Interviewer: The target is a DUF2922 domain-containing protein from Phascolarctobacterium: MNVEKNLELYFKNEKGKTVTLVVKEPADGLELATVANAQKEIVAANVFTTSGGDLKEAAGASYVTKDVEPLA

The starting antibody Fv, with its heavy (HC) and light (LC) chains each numbered sequentially, is: VH: QVQLQQPGAELVRPGASVKLSCKASGYTFTTAYINWFKQRPDQGLEWIGRILPYSDYTHYNQKFKDKAILTVDRSSSTAYMQLSSLTSEDSAVYYCTRAPIEYTPRNNNVYWGQGTSVTVSS VL: DVVMTQTPLSLPVSLGDQASISCRSSQTLDDDDGDIDLHWYLQKPGQSPKLLIYKASNRASGVPDRFSGSGSGTDFTLKISRVEAEDLGVYFCSQDKYDTETFGGGTKLEIK

Predicted structure:
């Protein structure tokens, strides 16, 4: 049984479209303020360009767990 | 059940300011936009702006950028709109809404408060 | 700002009739991903507005299937296949594709 745990970081770009950055193997129990501040720093650094322009807004984050069970 | 609680009425004098509240419950406050709207019978609905409680990111209708200030208090799940330099043109019903960041089949509803009637009179 | 024009301003009907409300935008509401950022609301007398249709054609949860939305680009239609008394009120279209969200002036659905 393979369990994959990621932290998905959501942003809005200049065209208002959602862009997701995925953090593999994140620390458990990250607080909202810590993650939101990190996302604001990513926006301020302006180092990502997407088809809809630069990142403009930190729009949320989720822990996402994927449990993969092979058949047979 | 999603609910947005707004006070029913505010009576204010010209030139003053008022801070309208919008208490959210029934969902995780940081996961959706709070929008604010102005409705007058003769001018329909106007969008004032929105705030995302997750990040405090605000986006204003240019018409209202010098009139309204949107804030949130995450600890009390309450959004606020301060209206300044009030005139008779500001007399209206003001609604807050909870709207999804992105519409999906699982997250496609917009919930409206009951509105606050603001009356500006001398 | 994107101008949203609704017709008619008033739509008198008999219960059981089909009703059709038009909304036009001054700019295309189609986005690059194929979504259409046009929404429909109903405000019943004495109530706050409620979302009926999102993204031009999708019914919000709990909205009866007699409501349908269609259109793309700049021309949109809301249809009610059989009007019921609970459908009476003012219908608004709105767009949120551009910087400022804007609304049509409303269409009052009322009994003849």
């Amino acid at each position: 049984m393979n369990v994959e745990k990621n932290l998905e970081l959501y942003f809005k770009n200049e065209k208002g479209k959602t862009v997701t950055l995925v953090v593999k193997e994140p620390a458990d129990g990250l607080e909202l303020a810590t993650v939101a501040n990190a996302q604001k720093e990513i926006v301020a650094a302006n180092v990502f360009t997407t088809s809809g322009g630069d990142l403009k807004e930190a729009a949320g984050a989720s822990y996402v767990t994927k449990d993969v069970e092979p058949l047979a | 059940q999603v609910q947005l609680q707004q006070p029913g009425a505010e009576l204010v004098r010209p030139g003053a300011s008022v801070k309208l509240s919008c208490k959210a419950s029934g969902y995780t406050f940081t996961t959706a936009y709070i929008n604010w709207f102005k409705q007058r019978p003769d001018q329909g609905l106007e969008w004032i702006g929105r705030i995302l409680p997750y990040s405090d990111y605000t986006h204003y209708n240019q018409k209202f950028k010098d009139k309204a200030i949107l804030t949130v208090d995450r600890s009390s799940s309450t959004a606020y709109m301060q209206l300044s330099s009030l005139t008779s043109e500001d007399s209206a019903v003001y609604y807050c809404t909870r709207a999804p960041i992105e519409y999906t089949p699982r997250n496609n509803n917009v919930y409206w408060g009951q509105g606050t009637s603001v009356t500006v009179s001398s | 700002d994107v101008v949203m024009t609704q017709t008619p301003l008033s739509l008198p009907v008999s219960l059981g009739d089909q009703a059709s409300i038009s909304c036009r935008s001054s700019q295309t509401l189609d986005d690059d991903d194929g979504d259409i950022d046009l929404h429909w609301y109903l405000q019943k007398p004495g109530q706050s507005p409620k979302l009926l249709i999102y993204k031009a054609s999708n019914r919000a949860s709990g909205v009866p299937d007699r409501f349908s939305g269609s259109g793309s680009g700049t021309d949109f239609t809301l249809k009610i296949s059989r009007v019921e008394a609970e459908d009476l009120g003012v219908y608004f279209c709105s767009q949120d594709k551009y910087d400022t969200e804007t609304f049509g002036g409303g269409t009052k659905l009322e009994i003849k």

Designer: Every structure here is modelled, and each verdict on binding is a prediction drawn from it, not a measurement.

Interviewer: The first trial is HC Y54V. This CDR-H2 tyrosine lies against target Leu32, Ala36, Gln39 and Ala58 through Gly60, and hydrogen-bonds to Gln39. Is the predicted effect on binding a gain, a loss or neutral?

Designer: A loss. The variant has no reliable pose. Valine is probably too short to span the target's helix and strand as the ring does.

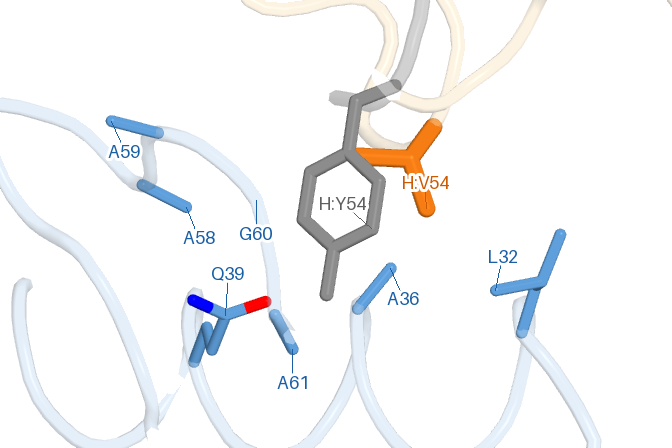
HC Y54V near target Leu32, Ala36 and Gln39, with the old side chain gray, the new one orange and target residues blue. Throughout, dashed lines are the polar contacts of just the one model drawn; the text goes by what most predictions agree on, which may be fewer bonds.

Interviewer: In HC Y57G + HC I101L + LC D37E, HC Tyr57 starts against target Glu57, the HC Ile101 backbone hydrogen-bonds to target Lys12, and LC Asp37 has no lasting contact. Is this expected to enhance or reduce affinity?

Designer: Expected to reduce it. The new contacts are uncertain. Losing the ring may matter, but the three changes cannot be separated.

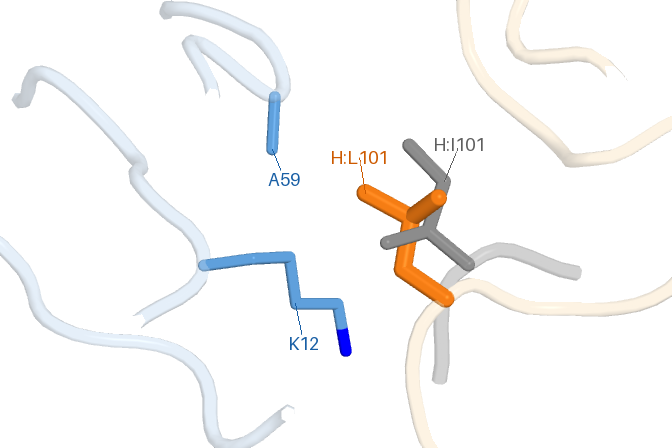
HC I101L near target Lys12 and Ala59.

Interviewer: LC K97D reverses a CDR-L3 charge that has no regular partner on the target. Does predicted binding drop?

Designer: No, it holds steady. The aspartate finds no partner either. Elsewhere, LC Asp32 loses its salt bridge to target Lys15, suggesting that bridge is dispensable. The change is not kept.

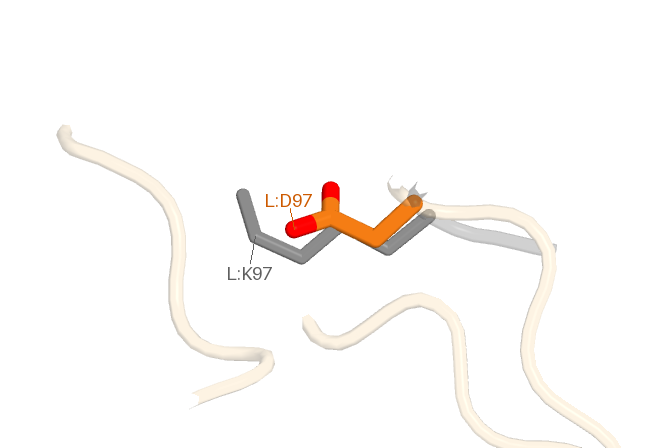
LC K97D, with no target residue close enough to draw.

Interviewer: LC D32Y replaces that CDR-L1 aspartate, the partner of target Lys15. Where does the prediction sort it: stronger binder, weaker binder or no change?

Designer: No change. Tyrosine rests against target Lys15, Lys17, Ser51 and Gly52, perhaps making up for the lost charge pair. The starting design remains the current lead.

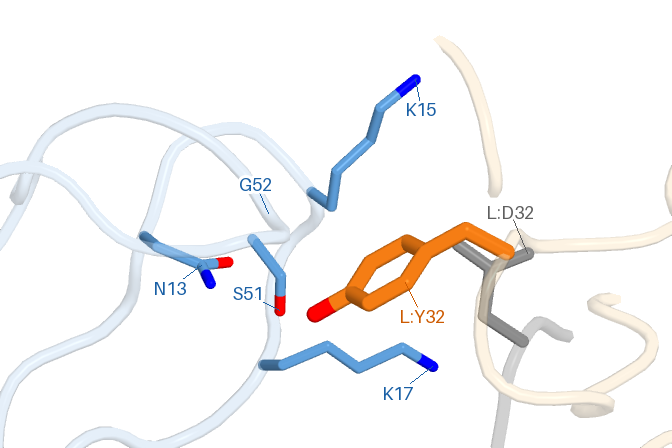
LC D32Y near target Lys15, Lys17, Ser51 and Gly52.

Interviewer: Next is HC T30S + HC S55L + LC D31L. HC Thr30 touches target Leu32, HC Ser55 hydrogen-bonds to target Lys40 and Ala58, and LC Asp31 pairs with target Lys17. Is complex formation predicted to be favoured or disfavoured?

Designer: Disfavoured. No dependable pose emerges, and with three contact sites altered together, none can take the blame alone.

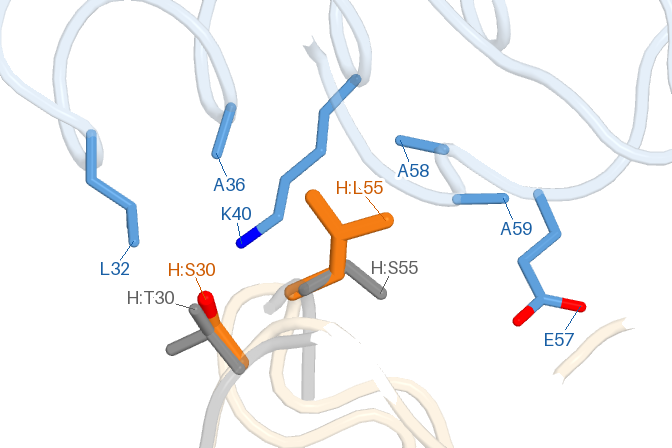
HC S55L and HC T30S, laid onto the earlier pose, near target Leu32, Lys40 and Ala58.

Interviewer: Take HC S55L alone. The serine's backbone bonds to target Lys40, and it nestles against target Ala58, bonding to that residue's backbone. Gain, loss or neutral?

Designer: A predicted loss. The geometry is unresolved, but leucine lacks the hydroxyl and probably crowds a close approach to the strand.

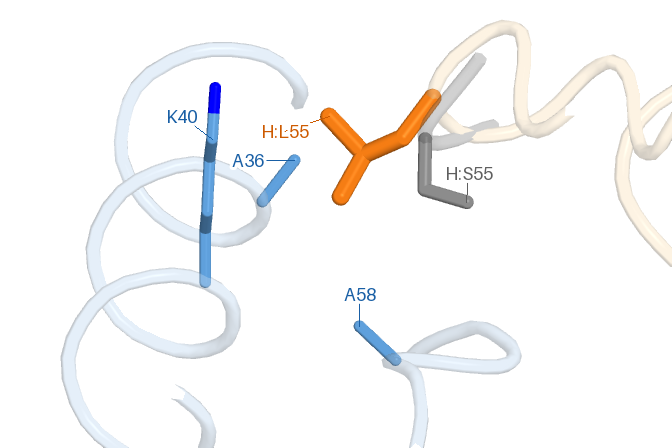
HC S55L near target Ala36, Lys40 and Ala58.

Interviewer: HC L52N replaces a CDR-H2 leucine resting on target Ala59. Is it expected to enhance or reduce affinity?

Designer: Expected to enhance it greatly, and this becomes the current lead. Asparagine hydrogen-bonds to target Glu57 and the Ala59 backbone, while HC Glu102 gains a salt bridge to target Lys12. The amide likely satisfies polar groups on the strand that leucine could only cover.

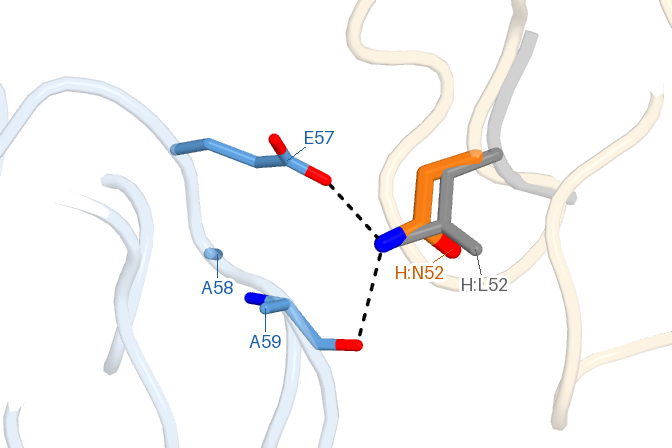
HC L52N near target Glu57, Ala58 and Ala59.

Interviewer: HC Y54K puts lysine in place of the ring spanning the target's helix and strand. Does predicted binding drop?

Designer: Yes, it drops sharply, and no convincing pose remains. A flexible, charged chain probably suits this largely nonpolar patch poorly.

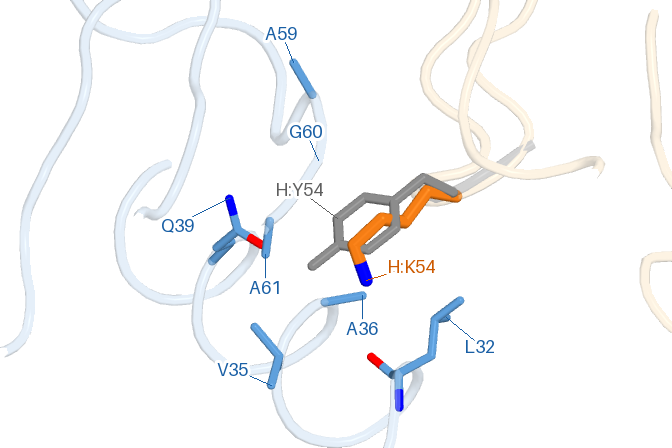
HC Y54K, laid onto the earlier pose, near target Leu32, Ala36 and Gln39.

Interviewer: HC Y33P + HC Y54L + HC Y57H replaces that same ring, along with HC Tyr33, which hydrogen-bonds to target Glu57, and HC Tyr57, now against target Lys56 and Glu57. Stronger binder, weaker binder or no change?

Designer: A much weaker binder is predicted, with its placement unclear. Removing three contacting tyrosines may be too much, and proline could also distort CDR-H1.

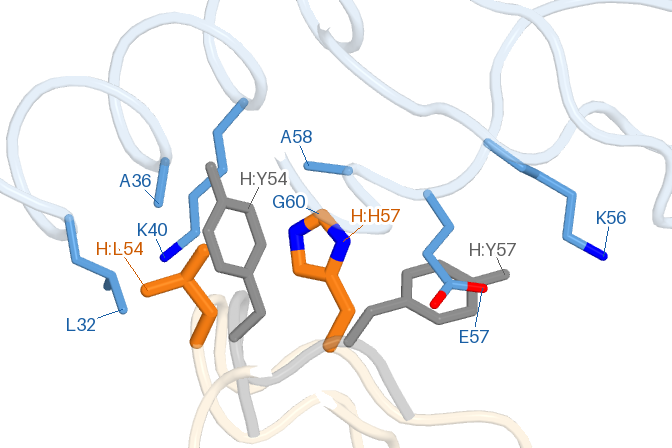
HC Y54L and HC Y57H, laid onto the earlier pose, near target Leu32, Ala36, Lys56 and Glu57.

Interviewer: HC N52W exchanges the asparagine bonded to target Glu57 and Ala59. Is complex formation favoured or disfavoured?

Designer: Strongly disfavoured in the prediction. There is no trustworthy pose, but tryptophan cannot reproduce the amide's bonding and is probably too bulky here.

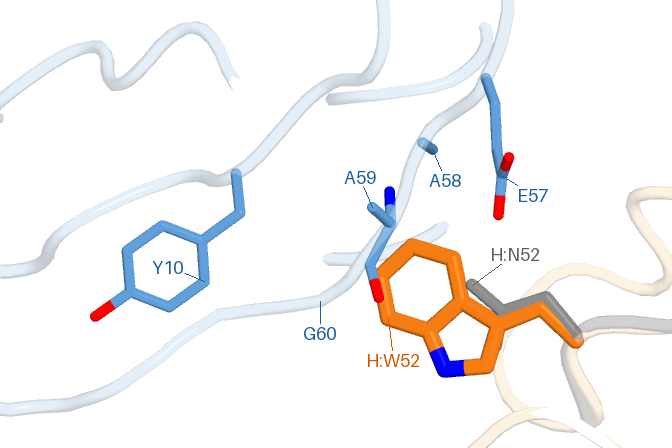
HC N52W, laid onto the earlier pose, near target Tyr10, Glu57 and Ala59.

Interviewer: HC T31S + HC T58I + LC E101M alters three loop residues without stable target contacts. Gain, loss or neutral?

Designer: Predicted neutral. The replacements do not engage the target either, which likely explains it. The current lead stays.

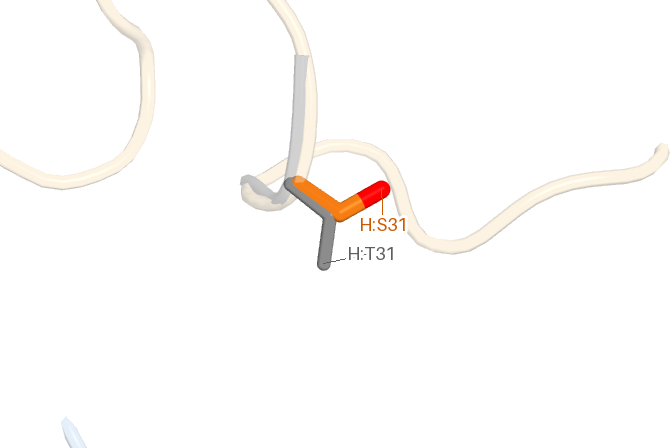
HC T31S, with no target residue close enough to draw.

Interviewer: LC D35Y replaces a CDR-L1 aspartate with no persistent contact. Is it expected to enhance or reduce affinity?

Designer: Expected to do neither. The larger side chain apparently finds nothing to settle against, and it is not carried forward.

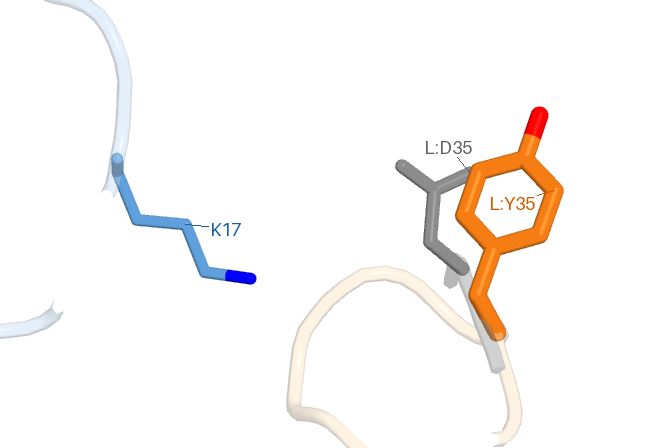
LC D35Y near target Lys17.

Interviewer: HC Y57N removes the ring lying along target Lys56 and Glu57. Does predicted binding drop?

Designer: Yes, steeply, leaving the pose uncertain. Lysine and glutamate have hydrocarbon stems that a ring can cover, and asparagine is probably too small and polar for that.

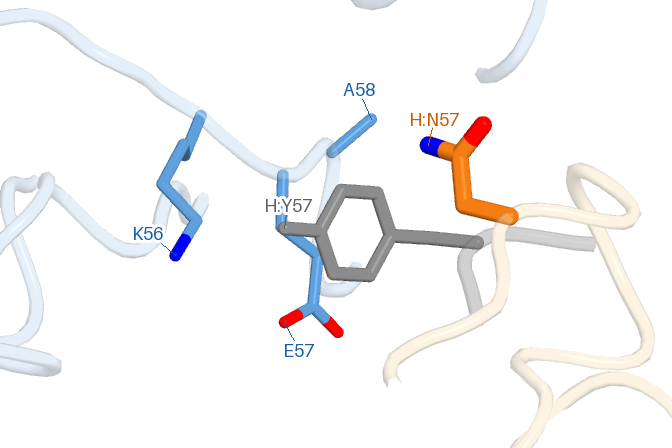
HC Y57N, laid onto the earlier pose, near target Lys56, Glu57 and Ala58.

Interviewer: LC D31I removes an aspartate salt-bridged to target Lys17. Stronger binder, weaker binder or no change?

Designer: No change is predicted. Isoleucine makes no lasting contact, but LC Asp35 picks up a bridge to target Lys17, so this acidic loop seems to have spare partners. The current lead stands.

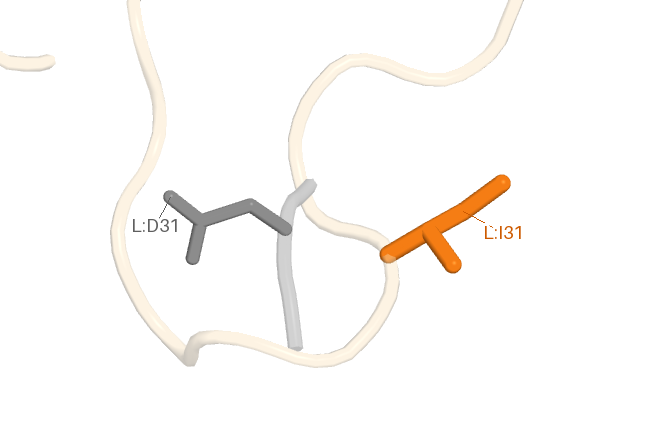
LC D31I, with the old binder laid onto the new pose and no target residue close enough to draw.

Interviewer: HC Y54N + HC D56S + HC Y57V replaces the rings on the target's Leu32 patch and its Lys56 and Glu57, plus an aspartate that just grazes target Lys40. Is complex formation favoured or disfavoured?

Designer: Predicted to be heavily disfavoured. No pose is well supported. The changes cannot be disentangled, though the result fits the earlier costs of removing either ring.

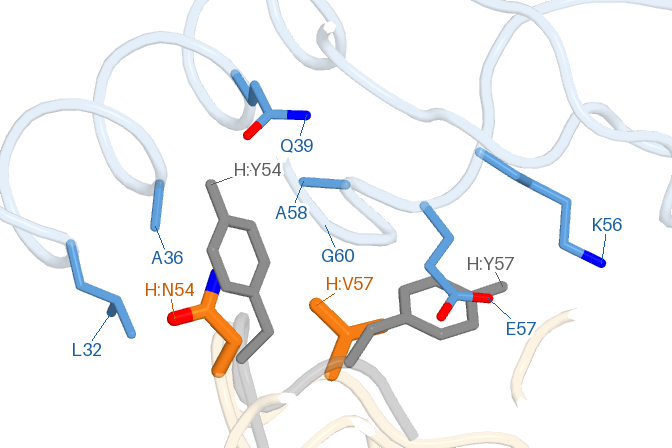
HC Y54N and HC Y57V, laid onto the earlier pose, near target Leu32, Gln39, Lys56 and Glu57.

Interviewer: HC Y54F takes the hydroxyl off the tyrosine that spans helix and strand and hydrogen-bonds to target Gln39. Gain, loss or neutral?

Designer: A predicted gain, making this the current lead. The hydrogen bond goes, but phenylalanine keeps all the packing partners and adds target Ala61. The ring seems to be what matters, and it may sit more snugly without the hydroxyl.

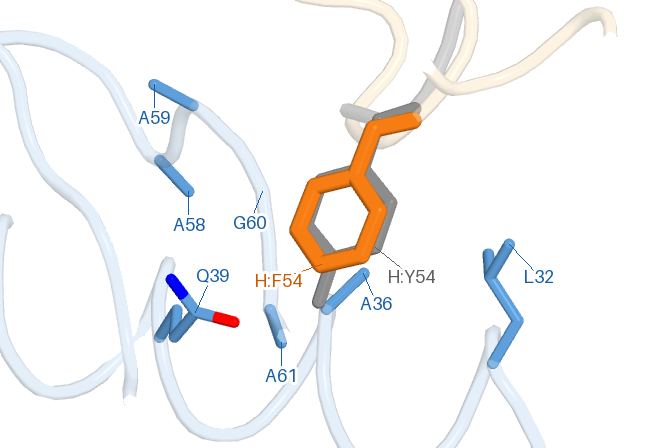
HC Y54F near target Leu32, Ala36, Gln39 and Ala58 through Ala61.

Interviewer: In HC Y57F + LC K97D + LC T100S, the tyrosine lies on target Lys56 and Glu57, while neither LC residue has a steady contact. Is this expected to enhance or reduce affinity?

Designer: Expected to enhance it, and all three changes join the current lead. HC Phe57 keeps the same partners. The new LC residues stay unengaged, but neighbouring LC Tyr98 now touches target Lys12 and Gly16 and hydrogen-bonds to target Glu57. CDR-L3 may have shifted, though no single change can be credited, and LC K97D alone is neutral in the starting design.

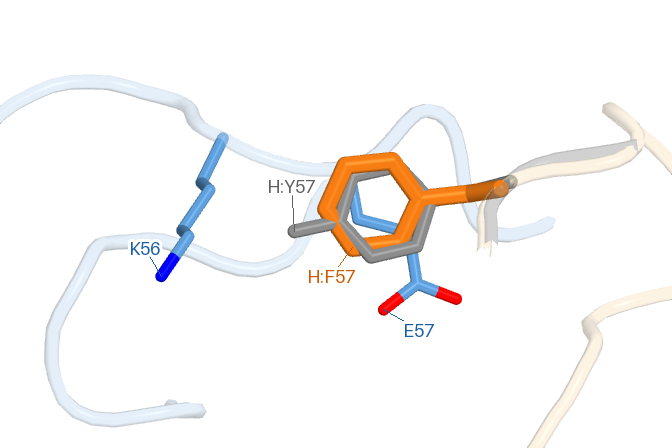
HC Y57F near target Lys56 and Glu57.

Interviewer: Consider HC Y33D + HC F57Y + HC E102S. HC Tyr33 bonds to target Glu57, HC Phe57 covers target Lys56 and Glu57, and HC Glu102 in CDR-H3 engages target Lys12 and Thr18. Does predicted binding drop?

Designer: Yes, it drops. HC Asp33 bridges to target Lys12 but sits near the like charge of target Glu57. HC Tyr57 touches only that glutamate, and HC Ser102 merely brushes target Thr18. Hydrogen bonds from HC Asn52 to target Glu57 and HC Ile101 to target Lys12 also vanish. Repulsion and lost bonds plausibly outweigh the new contacts, including a bridge from HC Arg50 to target Glu57, but each change's share is unknown.

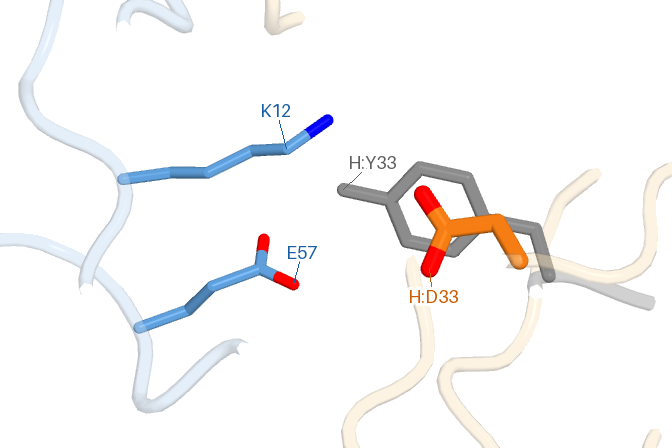
HC Y33D near target Lys12 and Glu57.

Interviewer: Which design comes out best overall?

Designer: The one carrying HC L52N + HC Y54F + HC Y57F + LC K97D + LC T100S, predicted to bind far better than the start: VH: QVQLQQPGAELVRPGASVKLSCKASGYTFTTAYINWFKQRPDQGLEWIGRINPFSDFTHYNQKFKDKAILTVDRSSSTAYMQLSSLTSEDSAVYYCTRAPIEYTPRNNNVYWGQGTSVTVSS VL: DVVMTQTPLSLPVSLGDQASISCRSSQTLDDDDGDIDLHWYLQKPGQSPKLLIYKASNRASGVPDRFSGSGSGTDFTLKISRVEAEDLGVYFCSQDDYDSETFGGGTKLEIK

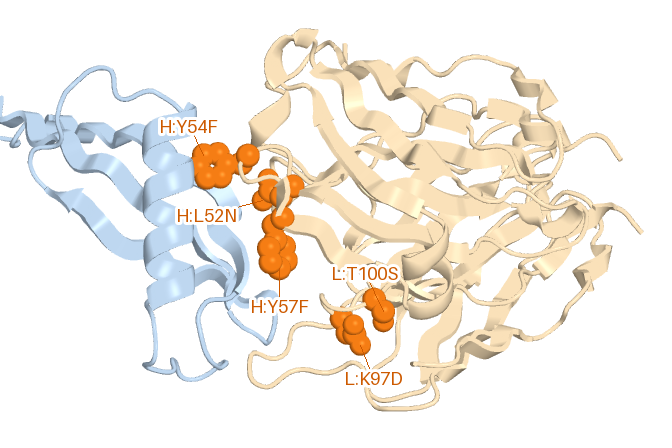
The final complex, with the target pale blue, the binder pale orange and side chains that differ from the start as orange spheres.

Interviewer: What does this target want from a binder?

Designer: The predictions favour an interface centred on CDR-H2. They prefer a compact amide at HC 52, bonding to target Glu57 and the Ala59 backbone, and an aromatic ring at HC 54, phenylalanine over tyrosine, between helix and strand. They also favour a small serine at HC 55 and a ring at HC 57 along target Lys56 and Glu57.

Around that core, HC Tyr33 and LC Tyr98 hydrogen-bond to target Glu57, and acidic side chains meet the target's lysines: HC Glu102 at Lys12, LC Asp99 at Lys56, and the CDR-L1 aspartates at Lys15 and Lys17. LC Asp31 and LC Asp32 each appear replaceable.

The predictions argue against trading either CDR-H2 ring for a nonaromatic side chain, against bulky hydrophobic residues at HC 52 or HC 55 and, more tentatively, against negative charge beside target Glu57.